# Replacements in a minibinder against a Pedomonas M67 family metallopeptidase

Target, an M67 family metallopeptidase from Pedomonas (possibly one domain of it): MPHQGEKLAAVALSPAQRQAILAEAVAAGTRECCGLLVGRRDGDLARVIAVVPARNVAREPERFFEIDPRLLIATHRAAREAGETILGWYHSHPRGDVLPSECDAAHAVEAGKVWLVVAGGAIGAYVAEERGVVAGRFRPLPLQVISPPETEESGNGNR

Starting binder: MKEKREEILKAAFSALKAYRELIGSDEEEEPSSLLSLIRNALSYHPSEEAKKIIKKFRKMSAKELAKFLDKELEER

The two are predicted to dock like this:
């Protein structure tokens, strides 16, 4: 039976994944970039196996992010088939900082999901909780940058 | 702009339509996909009333939420 109730203590990216996310934020300019974090829980560590970049399809992309629902569902399915899950999301604050906003908190409908907030060349990491210290909804997480296992083959920024 | 209760329900209906269209079945047991689509459909800072309905959604399975939303639509 899977272990329940173990608190997430950190989230891990590869150096390539971190660079890809930062590059997306720069490329988006005044719009929010966004995407999905696919991977596995390894005990209390959320290990990101793939970063799935998405076009921001929100009506007001300078203020909100919205991922194509077809991509979101397709990613859920692909992750399940691979024994993985959508760990959470990333998005940028083009004119803000790495702190989640009150709007982010109001929209954090799934407890346990990781949120990465990208601003000014930095990434803040959080997990959504029923009651969190940041914006009433989030708990800060250490962001670990670690190399992927040598047995994995990396073909692109998704892996 | 702030989202009213009705606008949250409308976003949730839109998410439910996308969910059903893409999975082709209501057999999905895990709420994560539907809740993810609902989060993704939110584009405004919700009112306190809308926050209450969002909190309610988090406590439901995908089947329960779909049934709740179908019932809300029929009562309009």

All structures and binding effects were predicted from modelled interfaces, and none was measured.

## Helix 2 and its flanking loops

Applied together to the starting binder, the first reference, E28->Q and S32->Y were predicted to be highly detrimental to binding. Binder loop residue E28 had formed a salt bridge with target R80, and S32, in helix 2, had hydrogen-bonded to target E110 and K113. The mutant could not be placed reliably, and neither replacement could be singled out.

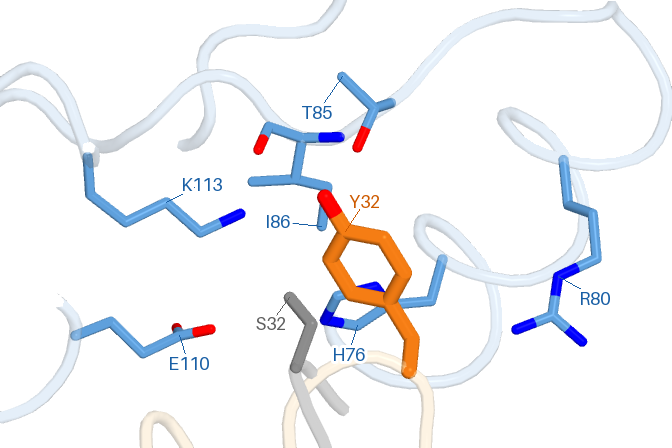
S32->Y overlaid on the reference pose near target H76, E110 and K113, with the old side chain gray, the new one orange and target residues blue. Here and below, any dashes link polar atoms that lie close in one sampled model; the text counts only contacts that most of the models share.

The Y44->G replacement, in the loop after helix 2, greatly reduced predicted affinity. The backbone of Y44 had hydrogen-bonded to target H107. Glycine retains those backbone atoms, so the lack of a credible pose may have reflected a more flexible loop or the missing ring.

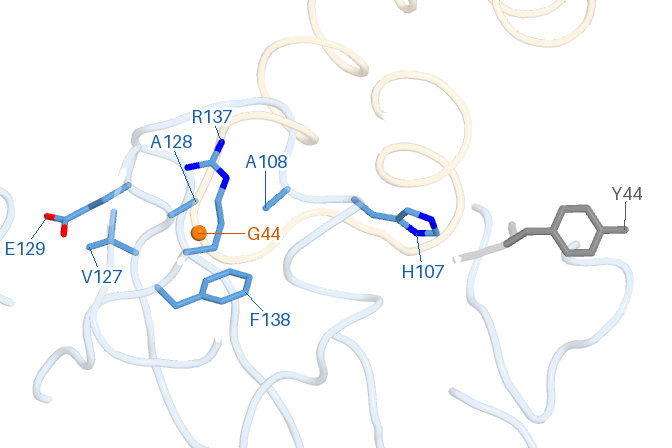
Y44->G overlaid on the reference pose, with target H107, A108 and R137.

When P46->D was applied in the same loop, predicted binding went up. Proline had rested against target A106 and H107, whereas aspartate contacted target F64 and formed a salt bridge with R63. Binder R39 and L42 also gained contact with target H107, although I54 left target V109. Removing proline may have let the loop settle against F64, so the charge was not necessarily responsible. This mutant became the reference.

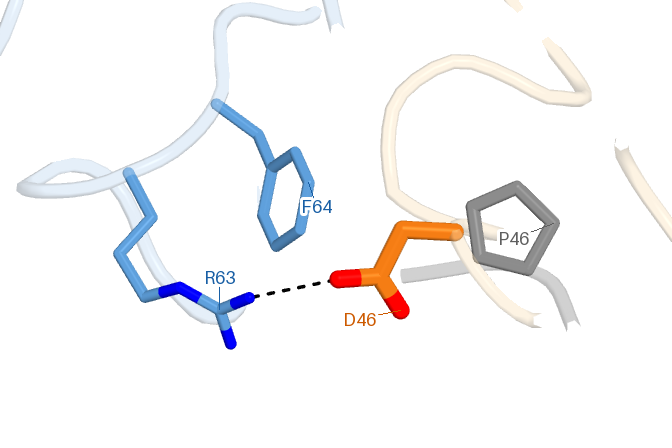
P46->D beside target R63 and F64, with the earlier binder overlaid on the new pose.

Adding S32->Y alone was expected to make binding much weaker. Serine had hydrogen-bonded to target E110, and with tyrosine no dependable pose emerged. The bulky ring probably did not fit, which could also have accounted for the earlier double mutant.

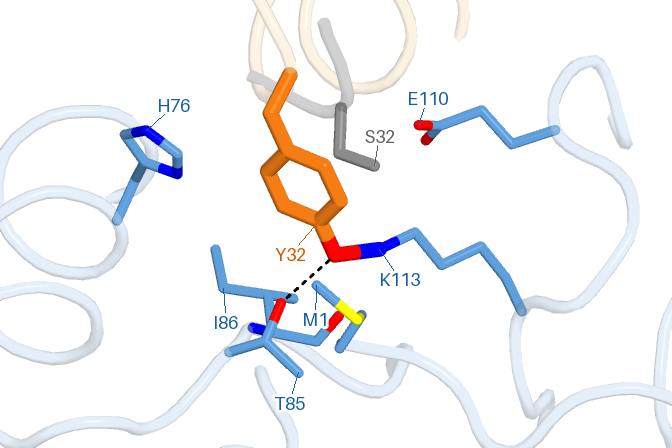
S32->Y with target H76, E110 and K113.

## Helices 2 and 3 and the loop before them

A41->R, in helix 2, was predicted to be detrimental to binding. Alanine had made no persistent contact, and arginine only grazed target E66. Binder I23 and L37 gained contacts, but S33 lost its hydrogen bond to target H76, and S43 lost its bond to the target F65 backbone. The long side chain may have shifted the helix without securing a salt bridge.

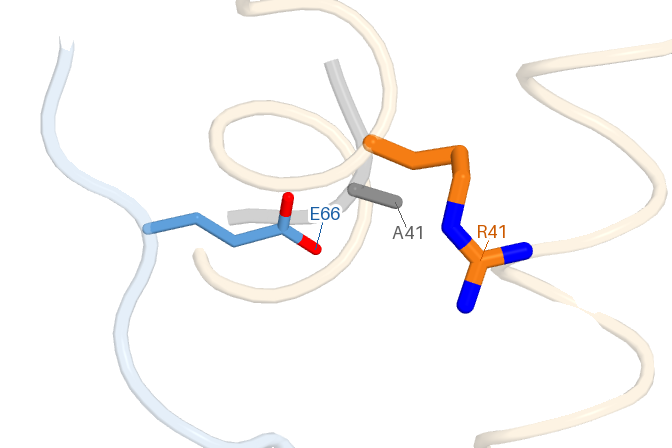
A41->R beside target E66.

The E29->Y replacement, in the loop before helix 2, sharply lowered predicted affinity and left the binding pose uncertain. E29 had no lasting contact with the target, so the contacts did not explain the result.

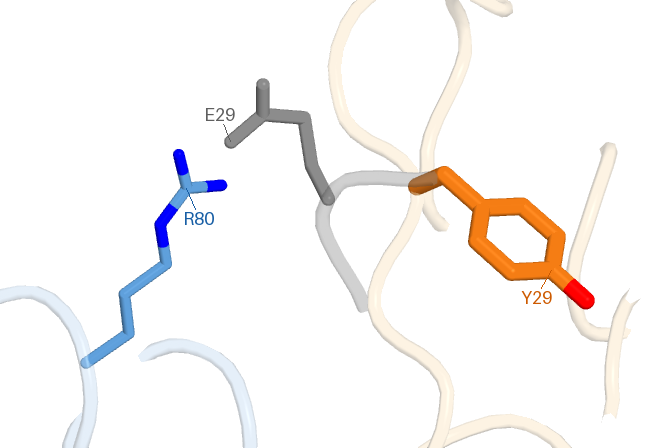
E29->Y overlaid on the reference pose near target R80.

With S36->N in helix 2, predicted binding went down steeply. Serine had fitted against target L72 and H76 and hydrogen-bonded to the latter. Asparagine is also polar, but it gave no reliable complex, suggesting that this site had little spare room.

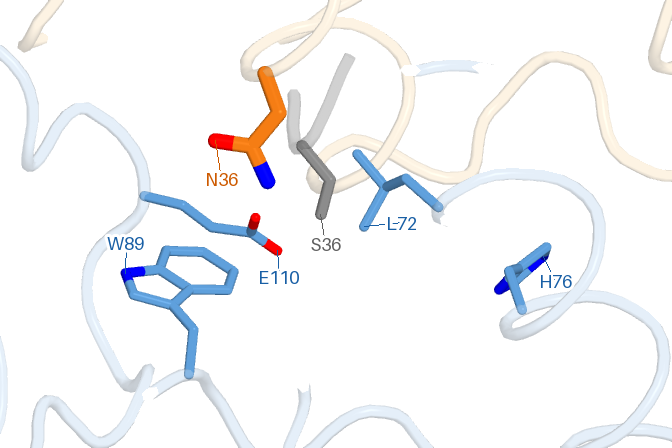
S36->N among target L72, H76, W89 and E110.

Adding K51->M, in helix 3, was expected to weaken binding greatly. Both side chains lay against target A106, but binder R58 lost its hydrogen bond to that residue's backbone and L22 left target R77, while L37 gained target P69. Removing a positive charge may have mattered, although the contacts did not clearly account for so large an effect.

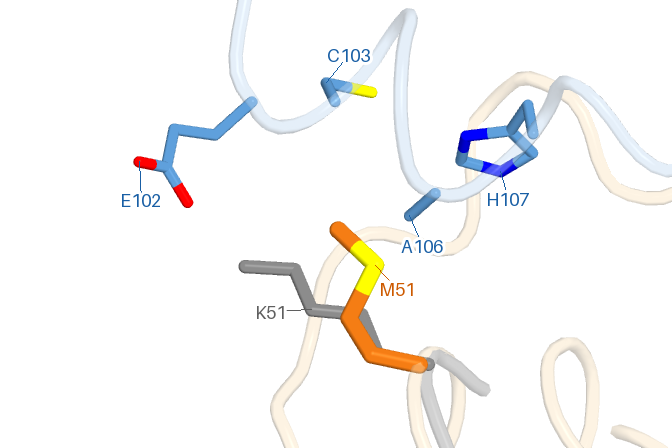
K51->M with target E102, A106 and H107.

Applied to the reference, S32->M was predicted to be strongly detrimental. It removed the hydroxyl that bonded to target E110, and the mutant had no trustworthy pose. Flexible methionine thus fared like aromatic tyrosine, pointing to a need for a small polar residue.

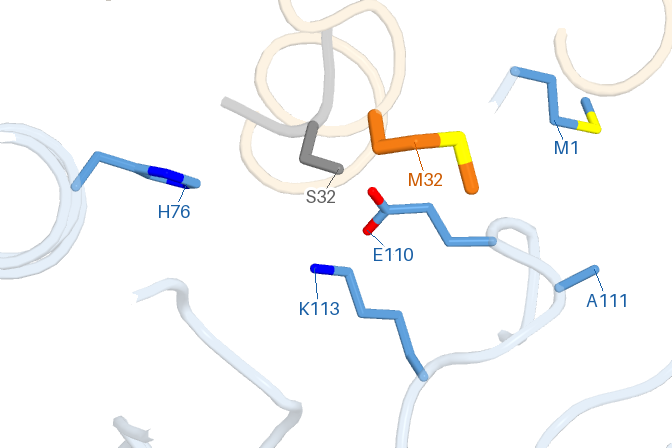
S32->M with target H76, E110 and K113.

## The binder face along target residues 66 to 80

The L22->T replacement, in helix 1, enhanced predicted affinity. Leucine had leaned on target I73 and R77; threonine kept the I73 contact and hydrogen-bonded to R77 through its backbone. Binder S36 exchanged packing against target H76 for W89, and S43 reached target H107, while R58 lost bonds to the target A105 and A106 backbones. A smaller, more polar residue may have suited this spot beside an arginine. The mutant became the reference.

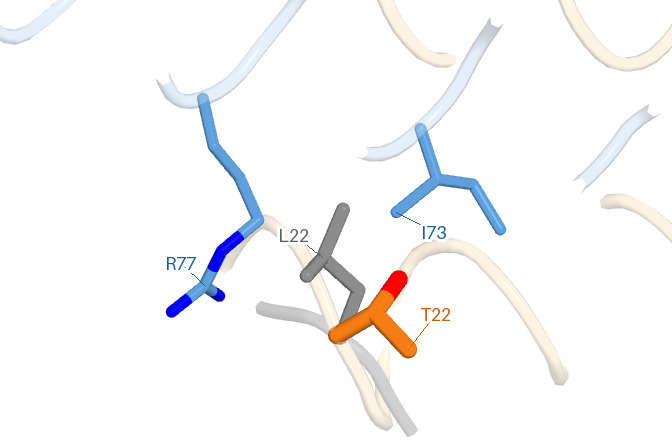
L22->T beside target I73 and R77.

When S33->L in helix 2 and H45->Y in the following loop were applied together, predicted binding rose. Leucine gave up serine's hydrogen bond to target H76 but still packed against it, plausibly offering the ring more nonpolar surface. Tyrosine preserved histidine's backbone hydrogen bond to target H107. Binder E30 gained a hydrogen bond to H76 as S36 lost one, and L37 reached target P69. Neither replacement could be credited separately, and both entered the reference.

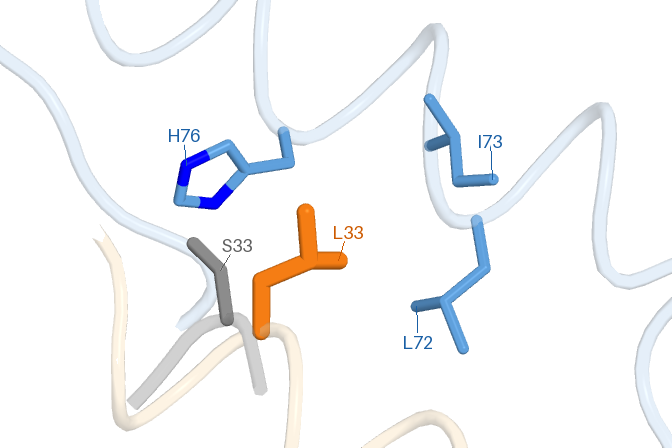
S33->L with target L72, I73 and H76.

Adding E27->F and E30->F, in the loop before helix 2, was expected to make binding far weaker. Position 27 had no stable contact either way. F30 still touched target H76 and R80 but lacked glutamate's hydrogen bond to the former and salt bridge to the latter. Binder S32 also lost its bonds to target E110 and K113, with S36 bonding to E110 instead. Position 30 was the likelier cause, though it was not tested alone.

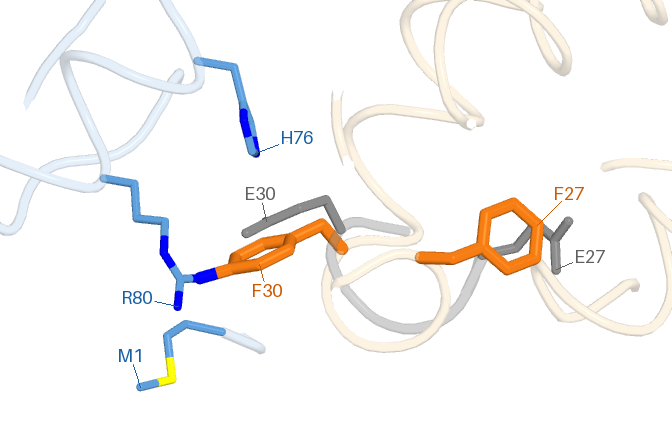
E27->F and E30->F, with target H76 and R80.

N40->D, in helix 2, was predicted to be very detrimental. Asparagine had nestled against target E66, I67 and L72 and hydrogen-bonded to the I67 backbone. Aspartate touched only target P69, and binder L42 and S43 lost their hydrogen bonds to the target. Aspartate lacks the amide hydrogen donor and was probably also repelled by E66.

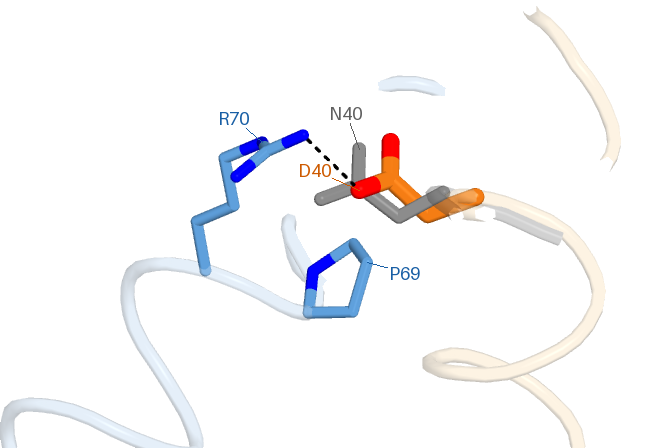
N40->D near target P69 and R70, with the earlier binder overlaid on the new pose.

The T22->L replacement, which restored the original helix 1 residue, reduced predicted affinity. Leucine here matched threonine in both the contact with target I73 and the backbone hydrogen bond to R77. Threonine was therefore favored in both comparisons, for a reason the contacts did not reveal.

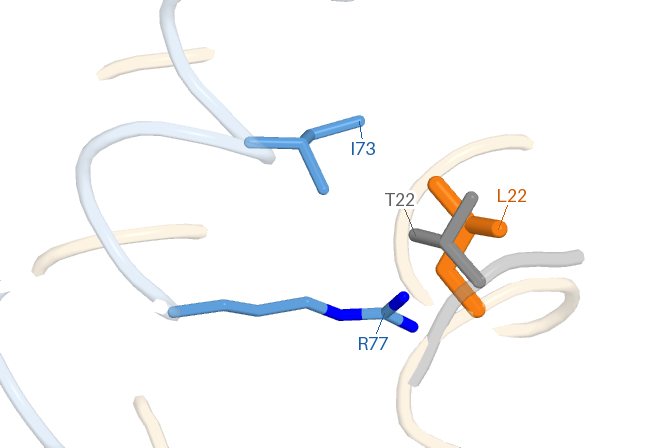
T22->L beside target I73 and R77.

## The end of helix 2 and the following loop

When D46->I was applied, predicted binding stayed about flat, and the reference kept aspartate. Isoleucine lost the salt bridge with target R63 but retained contact with F64. The charge thus appeared dispensable, and the earlier gain may have come from reaching F64 or removing proline.

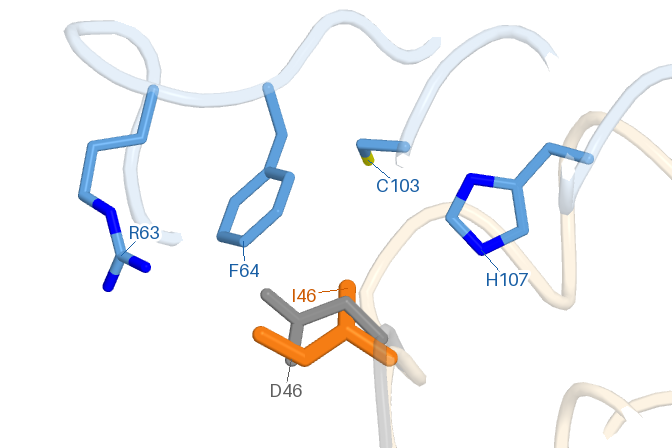
D46->I with target R63, F64 and H107.

Adding S43->I, at the end of helix 2, together with E74->K, near the binder's C-terminus, was expected to weaken binding considerably. Neither residue at position 74 engaged the target consistently. Isoleucine lost serine's hydrogen bond to the target F65 backbone, instead touching E66 and bonding to H107 through its own backbone. Binder Y44 shifted from target E60 toward A58, R59 and E66, and N40 lost its packing against target I67. Position 43 was the more plausible cause, but the pairing left this unproven.

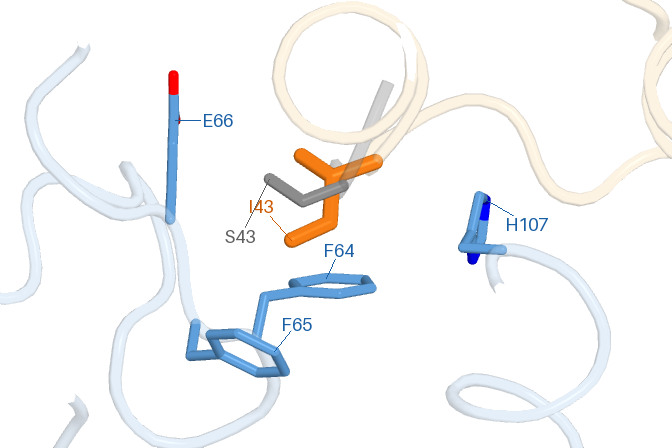
S43->I with target F64, F65, E66 and H107.

Applied alone, S43->T was predicted to be detrimental. Threonine kept the hydrogen bond to the target F65 backbone, packed against F65 and E66, and added a backbone bond to H107. Binder Y44, however, again left target E60. Threonine and isoleucine both branch at the beta carbon, and that bulk may have displaced the adjoining loop despite the added contacts.

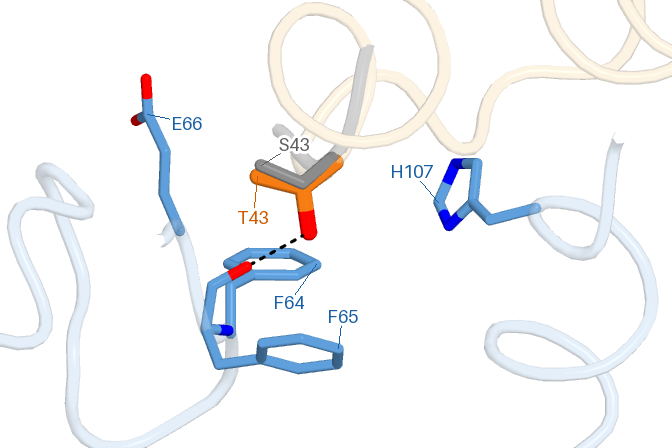
S43->T with target F64, F65, E66 and H107.

The L42->P replacement, in helix 2, greatly reduced predicted affinity and gave no convincing pose. The leucine backbone had hydrogen-bonded to target H107, and proline probably distorted the helical turn that presented it.

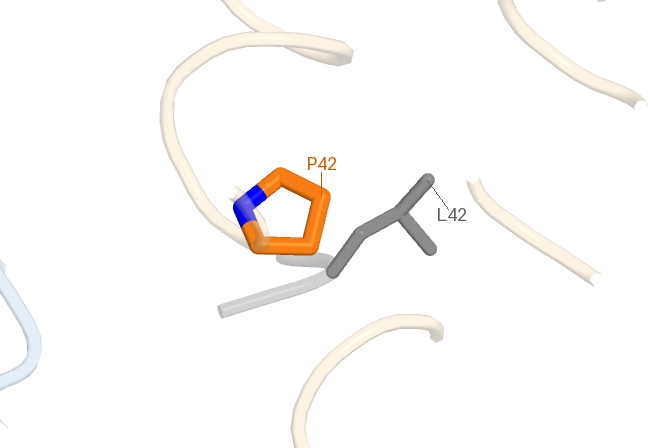
L42->P, with no target residue close enough to be drawn.

## The final interface

The best design carried L22->T, S33->L, H45->Y and P46->D. It was predicted to bind far better than the starting binder, with a confidently modelled interface.

Final binder: MKEKREEILKAAFSALKAYRETIGSDEEEEPSLLLSLIRNALSYYDSEEAKKIIKKFRKMSAKELAKFLDKELEER

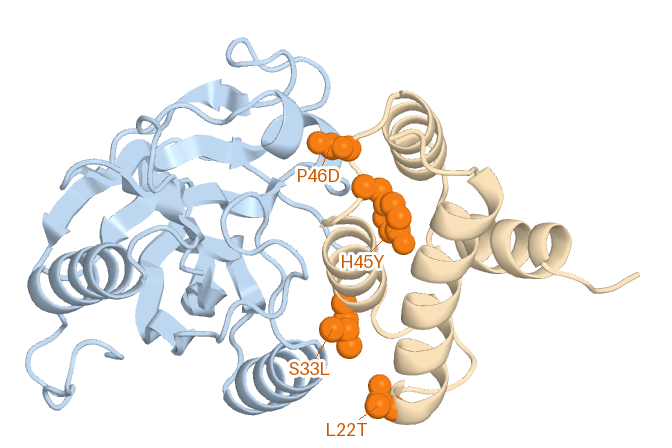
The final complex, with the target pale blue, the binder pale orange and side chains that differ from the start as orange spheres.

The predictions favored an interface carried by binder helix 2, with small serines at 32 (target E110 and K113), 36 (target L72 and W89) and 43 (target F65 backbone), and a neutral amide at 40 (target I67 backbone). Binder L35, L37 and R39 supplied further packing, and I54 and R58 met the region around target V109, but these were never varied.

Around this core, the predictions favored threonine over leucine at binder position 22, lysine over methionine at 51, and probably glutamate at 30 for target H76 and R80. Binder L33 and Y45 were supported only as a pair. The loop after helix 2 did best with Y44 retained and either aspartate or isoleucine at 46 against target F64.

The predictions disfavored larger side chains at binder positions 32, 36, 41 and 43, a negative charge at 40, tyrosine at 29, and proline at 42 or glycine at 44, where the backbone helped to engage target H107.